# Swap by swap: a minibinder for a DUF1566 protein

The target is a DUF1566 domain-containing protein from Pseudomonadota.

Target sequence: MQQIRIPPLAEGEIYLCGLVNATGDVTHTILLPAEAEKRLSWPDAMEWAKSLNADLPTRAELVIAFEQHRSQFKEAAYWSNTPDADPEYAGWAWYQIFYDGKNDTSRGYELRARAVRRLTI

Starting binder sequence: MRIDVKNAESEEEAEFLEKRALQIAASNGIELDPSSKIEVIADPGLKGGKREVQVIVEKDDKEYLLPFTIDADEEAEAQ

Structure prediction before any mutation:
């Protein structure tokens, strides 16, 4: 029986999830303690995460965060790094609402942002 | 109570958006008090022929996202 081990976490980090690809690689996603000081546009939120050598969570990772780590987020909406798949909506991105679990896309909103780092083993 | 409106194209539009934001907060059962804050951001683009407007109401440690849409004809009448 193979056992998947969580990588070492720094102070304030929280293990978010591990996703296994078709070749059996595991990508571990770790929630960083950092949160943007104010609501940001999507481009600014992406740049904020990049300035930390980090990323925004994916749409899928935010759904997992809502289901399993809801208390780690403000009761507010948070940006993902996931653009709207419809090419007519270029520049639109998914966000996750943490007080009710709904999600949708927007272009013109300013929303909260949290950062993650990933490690593939 | 503080209301901040961004990206309004005119003072008349800002007043329209402020009134609609207050109506949307009330229709969602949110009781506003002097410490409540409302931020309104109008999206210059259209989605399905309608302009999307973000409303954030900050109350009791929650940030309610209460968006609404207006179509071009409704916005023009407000001007």

All structures and effects of sequence changes described here were predicted by computer, not measured.

## Step 1: E63M

Glu63, on the binder's fourth strand, formed salt bridges with target Arg39 and Arg112, rested against Ala76 and shared a backbone hydrogen bond with Glu75. Swapping it for methionine decreased predicted affinity sharply, and the starting design remained the reference, the best design so far. The variant could not be placed reliably on the target. Methionine has no charge to offer the two arginines, which probably explains the loss.

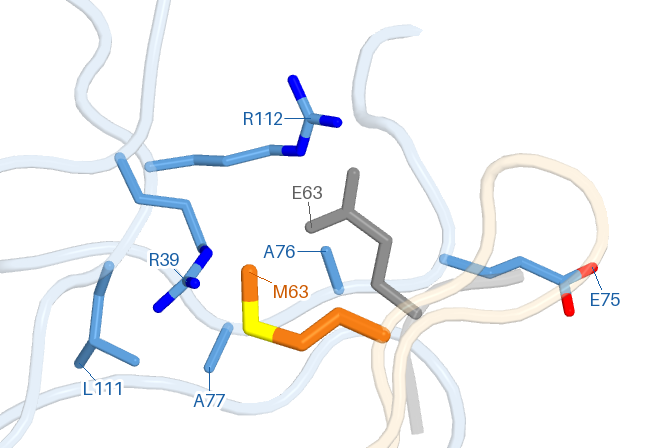
E63M near target Arg39, Glu75, Ala76 and Arg112, with the old side chain gray, the new one orange and target residues blue. These views use one predicted model apiece and draw its polar contacts as dashes; only those that persist from model to model count as bonds in the text.

## Step 2: V53I, E63D and L65K

Binder Val53, on the third strand, had no lasting contact with the target, while Glu63 bridged the two arginines. Leu65, on the fourth strand, lay against target Tyr95 and Tyr109, with a backbone hydrogen bond to Tyr99.

Together, the swaps caused a large decrease in predicted affinity and were dropped. Yet Asp63 kept both salt bridges, Lys65 kept leucine's partners and Ile53 grazed Tyr109. Binder Asp43 and Glu52 even gained contacts with target Gly108 and Ser106, respectively. A charged lysine among aromatic rings may have been costly, but no single swap could be blamed.

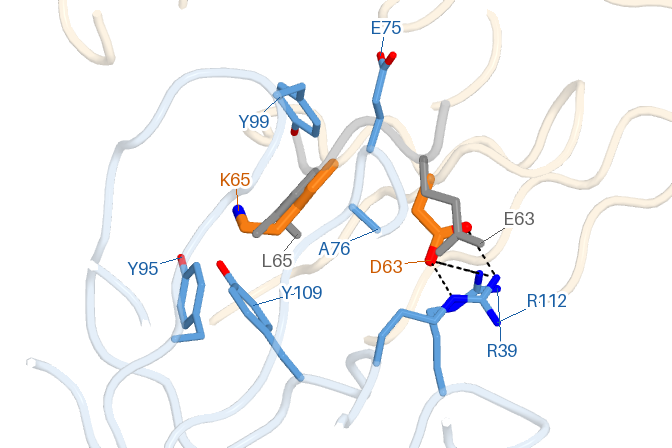
E63D and L65K with target Arg39, Arg112, Tyr95 and Tyr109.

## Step 3: I56K, K62R and L65W

On the binder's third strand, Ile56 leaned against target Arg39. On the fourth, Lys62 paired with target Glu75, and Leu65 met the tyrosines. Predicted affinity decreased steeply, no dependable binding arrangement emerged, and the reference stood. Lys56 could have repelled Arg39, or tryptophan could have been too bulky for the leucine site; this step could not separate the possibilities.

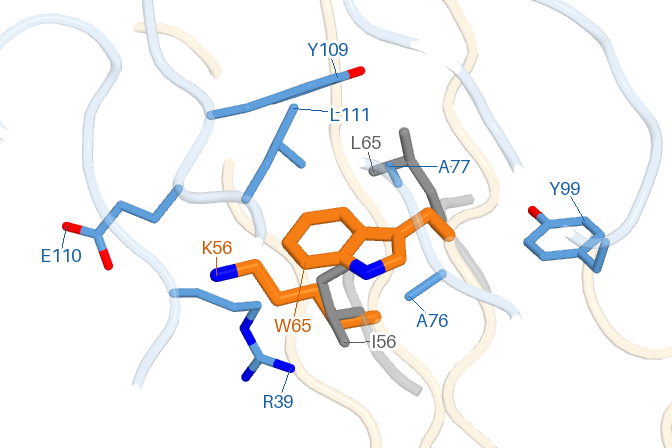
L65W and I56K with target Arg39, Ala77, Tyr99 and Tyr109.

## Step 4: E63Q

Glutamine replaced binder Glu63, the partner of target Arg39 and Arg112, preserving its shape but removing its charge. The result was a large decrease in predicted affinity, so the swap was discarded. As with methionine, the binder's placement became uncertain. Because the amide so closely resembles the acid, the negative charge itself appeared to matter.

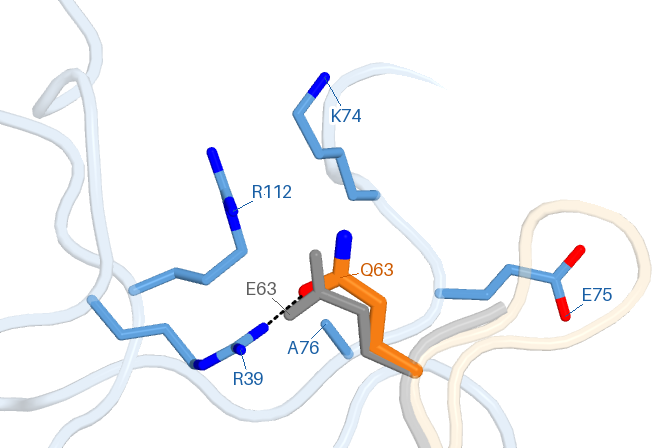
E63Q with target Arg39, Glu75, Ala76 and Arg112.

## Step 5: K47H

Lys47, in the loop between the binder's second and third strands, lay against target Tyr89 and Trp92. With histidine there, predicted affinity increased, and this variant became the reference.

His47 touched the same two residues, and its flat ring may have suited their aromatic surfaces better than a flexible, charged lysine. Binder Asp43 also gained contact with target Gly108, and Glu52 a hydrogen bond to Ser106. Both had appeared in step 2, however, so they were no guarantee of improvement.

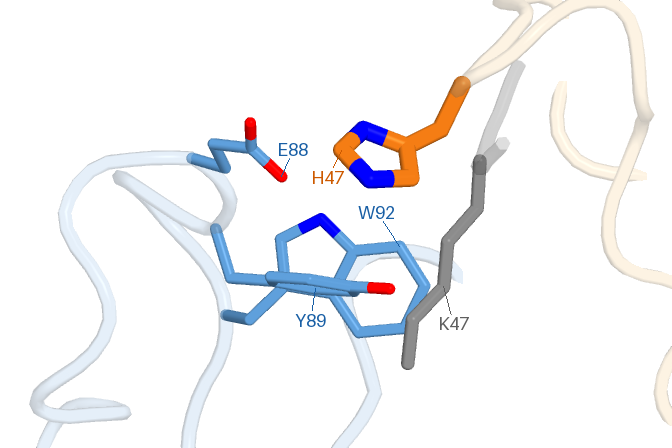
K47H with target Glu88, Tyr89 and Trp92, the old binder superimposed on the new pose.

## Step 6: L65H

Histidine next replaced binder Leu65, which nestled against target Tyr95 and Tyr109. Predicted affinity decreased greatly, and leucine was retained.

His65 kept those neighbors, reached Ala77 and hydrogen-bonded to Tyr95, although binder Tyr64 lost touch with target Tyr99. The extra bond evidently did not compensate. A polar side chain must shed water to enter a largely nonpolar site, and leucine probably filled this one at less cost.

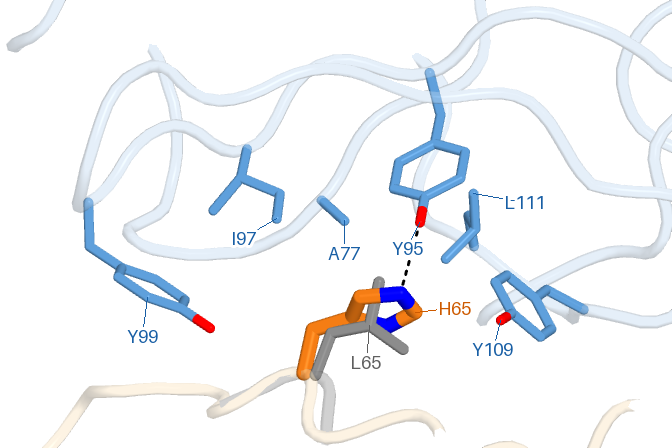
L65H with target Ala77, Tyr95, Tyr99 and Tyr109.

## Step 7: G48K

Binder Gly48, next to His47 in the loop, made no consistent contact with the target. Lysine at this position increased predicted affinity and joined His47 in the reference. The new side chain lay along target Glu88 and formed a salt bridge with it. The gain likely came from reaching an acid that glycine, with no side chain, had left unused.

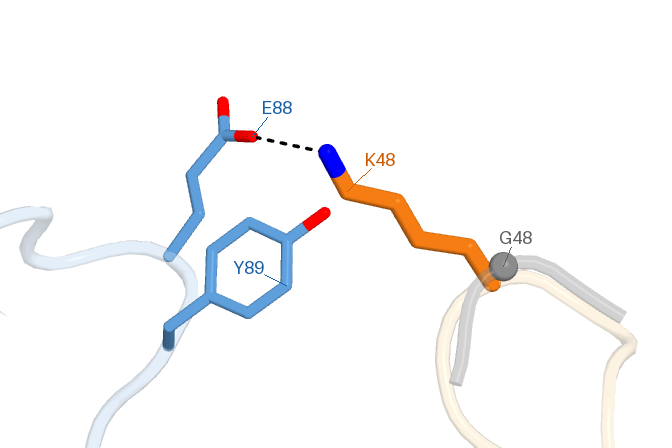
G48K with target Glu88 and Tyr89.

## Step 8: E52F

From the binder's third strand, Glu52 touched target Trp92, Ser106 and Tyr109, and hydrogen-bonded to Ser106 and the backbone of Arg107 and Gly108. Phenylalanine left predicted affinity about the same and was not adopted.

Phe52 retained only the Trp92 contact. Binder Asp43 also lost Gly108, and Gly45 lost a backbone hydrogen bond to target Arg107. The contacts did not explain why so many losses cost so little.

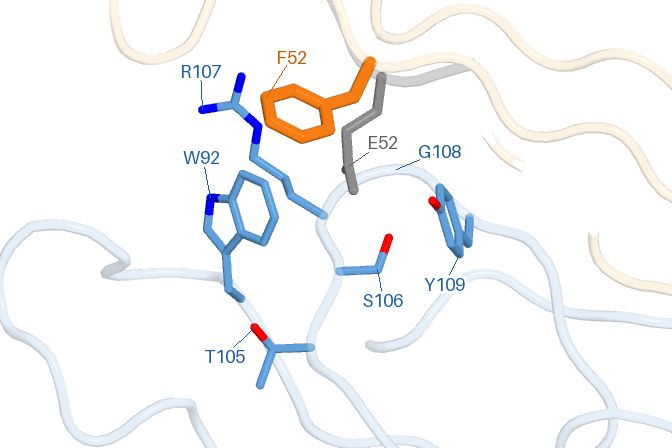
E52F with target Trp92, Ser106, Arg107, Gly108 and Tyr109.

## Step 9: K37T

Lys37, on the binder's second strand, had no regular partner on the target. Predicted affinity was essentially unchanged with threonine, and the reference stayed. Thr37 also remained clear of the target, consistent with a position outside the interface. Elsewhere, the salt bridge between binder Lys62 and target Glu75, absent from the current reference, reappeared without evident benefit.

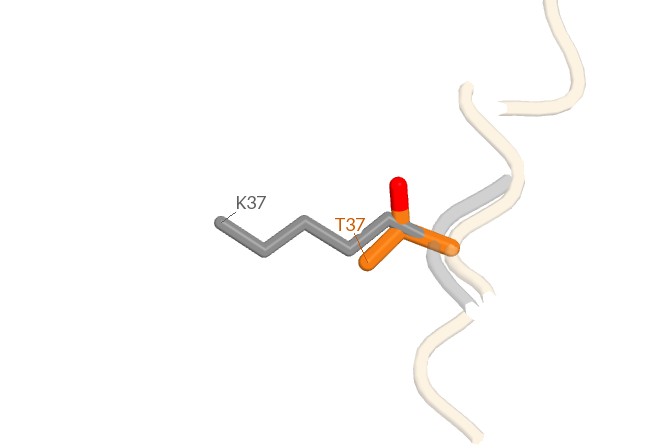
K37T, with no target residue near enough to be drawn.

## Step 10: Y64S

Binder Tyr64, on the fourth strand, rested against target Tyr99. Shrinking it to serine made little difference to predicted affinity, and the swap was set aside. Ser64 only brushed Tyr99, while binder Lys62 came into contact with that ring and Lys48 lay less closely against target Glu88. Either the tyrosine pairing contributed little or Lys62 made up for it.

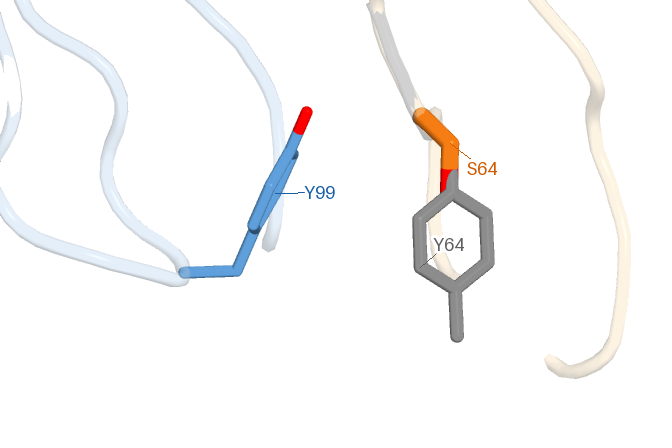
Y64S with target Tyr99.

## Step 11: I56R

Binder Ile56 offered a nonpolar surface to target Arg39. Changing it to arginine produced a marked decrease in predicted affinity, so isoleucine stayed.

Arg56 still touched Arg39, bringing two positive charges together. Binder Glu39 lost its salt bridge to that target arginine, and Asp43 and Gly45 lost their contacts with target Gly108 and Arg107, respectively. Repulsion was the likely cause, which would also fit the lysine in step 3.

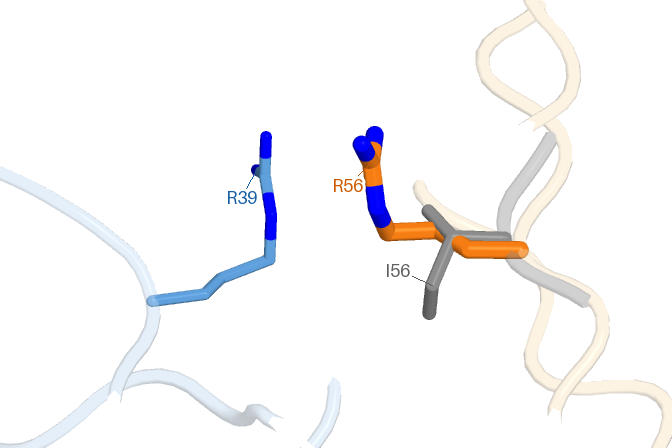
I56R with target Arg39.

## Step 12: D61T

Asp61, in the binder loop before the fourth strand, made only glancing contact with target Glu75. Predicted affinity held level with threonine, and the reference was kept. Thr61 hydrogen-bonded to Glu75, while binder Lys62 bridged to the same acid and touched target Tyr99. These additions were perhaps too exposed to water to count for much.

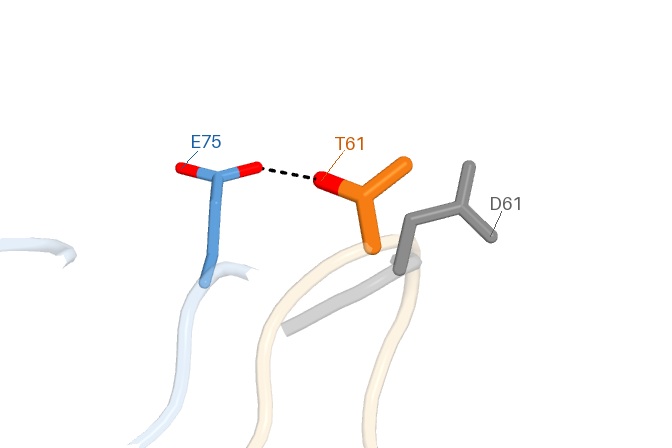
D61T with target Glu75.

## Step 13: D43Q, G45T and L65I

In the binder's loop, Asp43 formed a salt bridge with target Arg107 and touched Gly108, while Gly45 made a backbone hydrogen bond to Arg107. Leu65 sat against target Tyr95 and Tyr109. The three swaps decreased predicted affinity and were not carried forward.

Gln43 hydrogen-bonded to the Gly108 backbone but lacked the salt bridge, and Thr45 merely skimmed Arg107. Ile65 touched target Leu111 but no longer Tyr95. Binder Glu63 lay closer against target Arg39, whereas Lys6 and Ile41 lost Glu110, and Pro67 lost Tyr109. A looser hold on this target loop may have been responsible, though no swap was isolated.

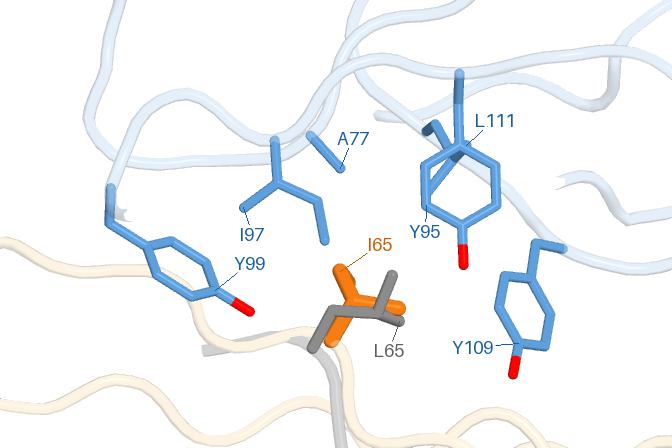
L65I with target Tyr95, Tyr99, Tyr109 and Leu111.

## Step 14: Y64F

This swap removed the hydroxyl from binder Tyr64, the neighbor of target Tyr99. There was no appreciable change in predicted affinity, and the reference kept its tyrosine. Phe64 preserved the ring contact. Together with the serine result, this suggested that neither hydroxyl nor ring was essential.

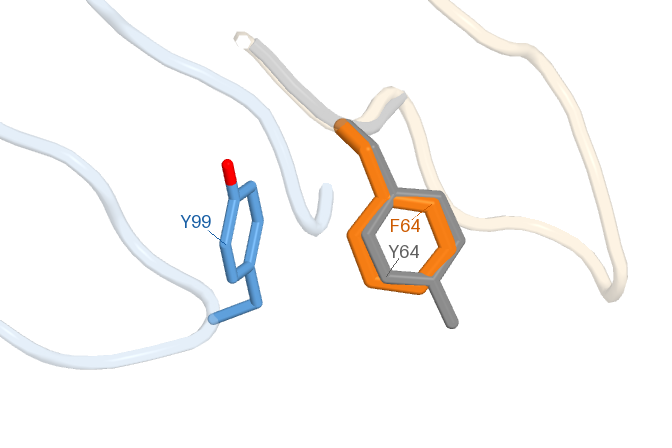
Y64F with target Tyr99.

## Step 15: I41V, E58R and L65K

Binder Ile41, on the second strand, touched target Glu110. Glu58, on the third, formed a salt bridge with target Arg39, and Leu65 occupied the tyrosine site. A severe decrease in predicted affinity followed, and the swaps were rejected.

The modelled complex was too uncertain to yield contacts. Reversing the charge beside Arg39 and putting lysine among the tyrosines were both plausible causes, echoing steps 11 and 2.

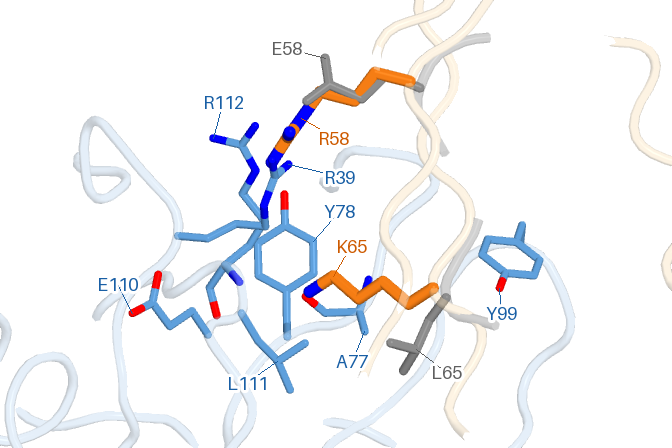
L65K and E58R with target Arg39, Ala77, Tyr99 and Leu111, the variant superimposed on the reference pose.

## Step 16: I41L, P67G and Q79S

Binder Ile41 rested on target Glu110, and Pro67, on the fourth strand, against target Tyr109. Gln79, at the binder's C-terminus, had no stable contact. Predicted affinity increased, and all three swaps entered the reference.

Leu41 kept the Glu110 contact, Gly67 scarcely reached Tyr109, and Ser79 stayed away. Binder Glu63 now lay closer against target Arg39, and Leu65 reached target Ala77. The fourth strand may have settled more snugly, but the credit belonged to the combination.

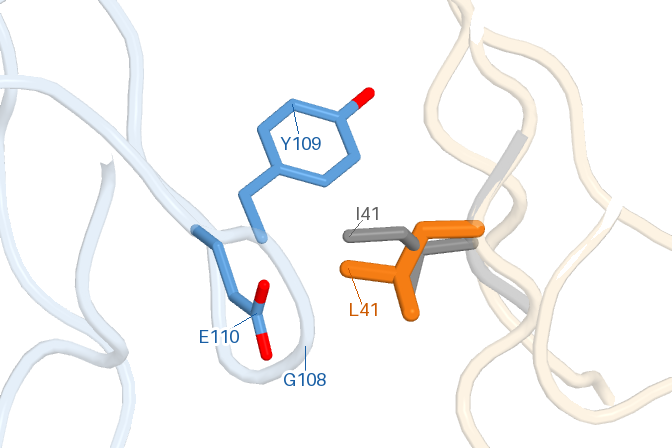
I41L with target Gly108, Tyr109 and Glu110.

## Step 17: D43N, L46M and E63Q

Binder Asp43 paired with target Arg107, which the loop residue Leu46 touched only lightly. Glu63 bridged target Arg39 and Arg112. With these swaps predicted affinity decreased, and the reference was left as it was.

Asn43 kept Gly108 but lost the salt bridge, Met46 remained marginal, and binder Gly45 lost its hydrogen bond to Arg107. Unlike in step 4, Gln63 could be placed, and it hydrogen-bonded to both arginines. Neutral amides were probably poor substitutes for the acids, although their separate costs were unknown.

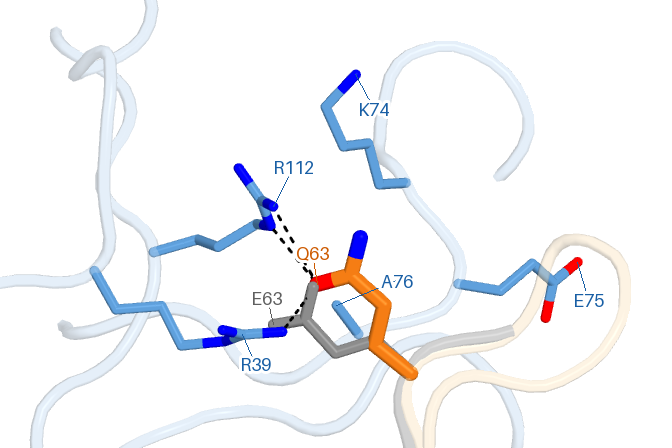
E63Q with target Arg39, Glu75, Ala76 and Arg112.

## Step 18: E39H

Binder Glu39, on the second strand, formed a salt bridge with target Arg39. Histidine left predicted affinity much as before and was not kept. His39 hardly met the arginine, and binder Glu63 lay less closely against it. This bridge was perhaps dispensable because binder Glu58 and Glu63 still supplied negative charge.

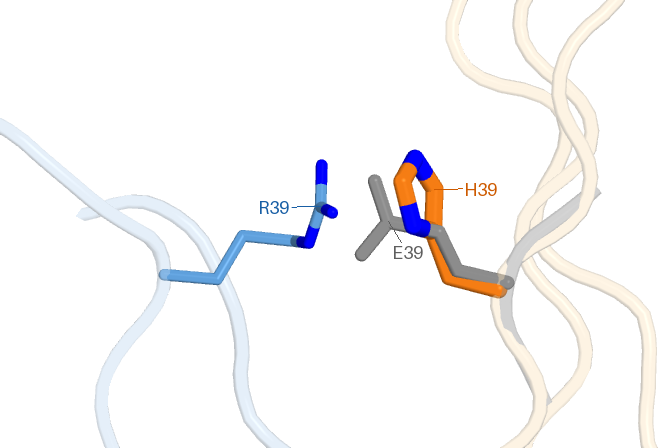
E39H with target Arg39.

## The final design

The best design was the reference from step 16, carrying I41L, K47H, G48K, P67G and Q79S. Its interface was confidently modelled, and its predicted affinity was far higher than at the start.

Final binder sequence: MRIDVKNAESEEEAEFLEKRALQIAASNGIELDPSSKIEVLADPGLHKGKREVQVIVEKDDKEYLLGFTIDADEEAEAS

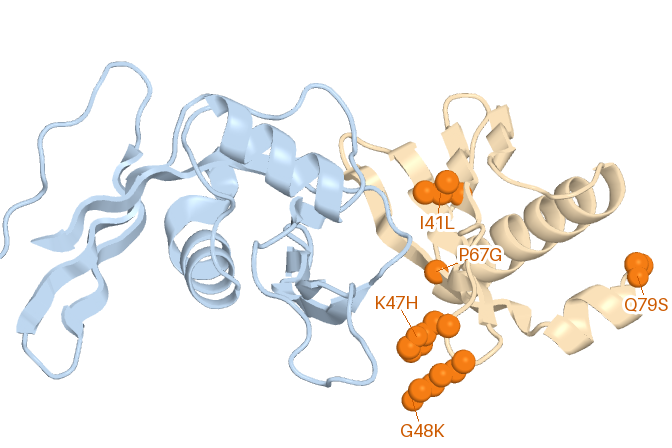
The final complex, with the target pale blue, the binder pale orange and side chains that differ from the start as orange spheres.

## What this target wants

The predictions favored two anchors on the binder's fourth strand: glutamate at 63, between target Arg39 and Arg112, and leucine at 65, among target Ala77, Tyr95, Tyr109 and Leu111. Every variant that altered either lost predicted affinity, although only methionine and glutamine at 63 and histidine at 65 were tested alone.

Near target Arg39, they favored nonpolar isoleucine at binder position 56 and, less certainly, an acid at 58. In the binder's loop, they favored histidine at 47 against target Tyr89 and Trp92, and lysine at 48 for Glu88. Support for binder Asp43 and Gly45 beside target Arg107, and for Leu41 with Gly67, came only from combined swaps. Binder positions 37, 39, 52, 61 and 64 tolerated the single swaps tried.

The predictions argued against neutralizing position 63, placing positive charge beside target Arg39, or putting a polar side chain at 65, even one that added a hydrogen bond.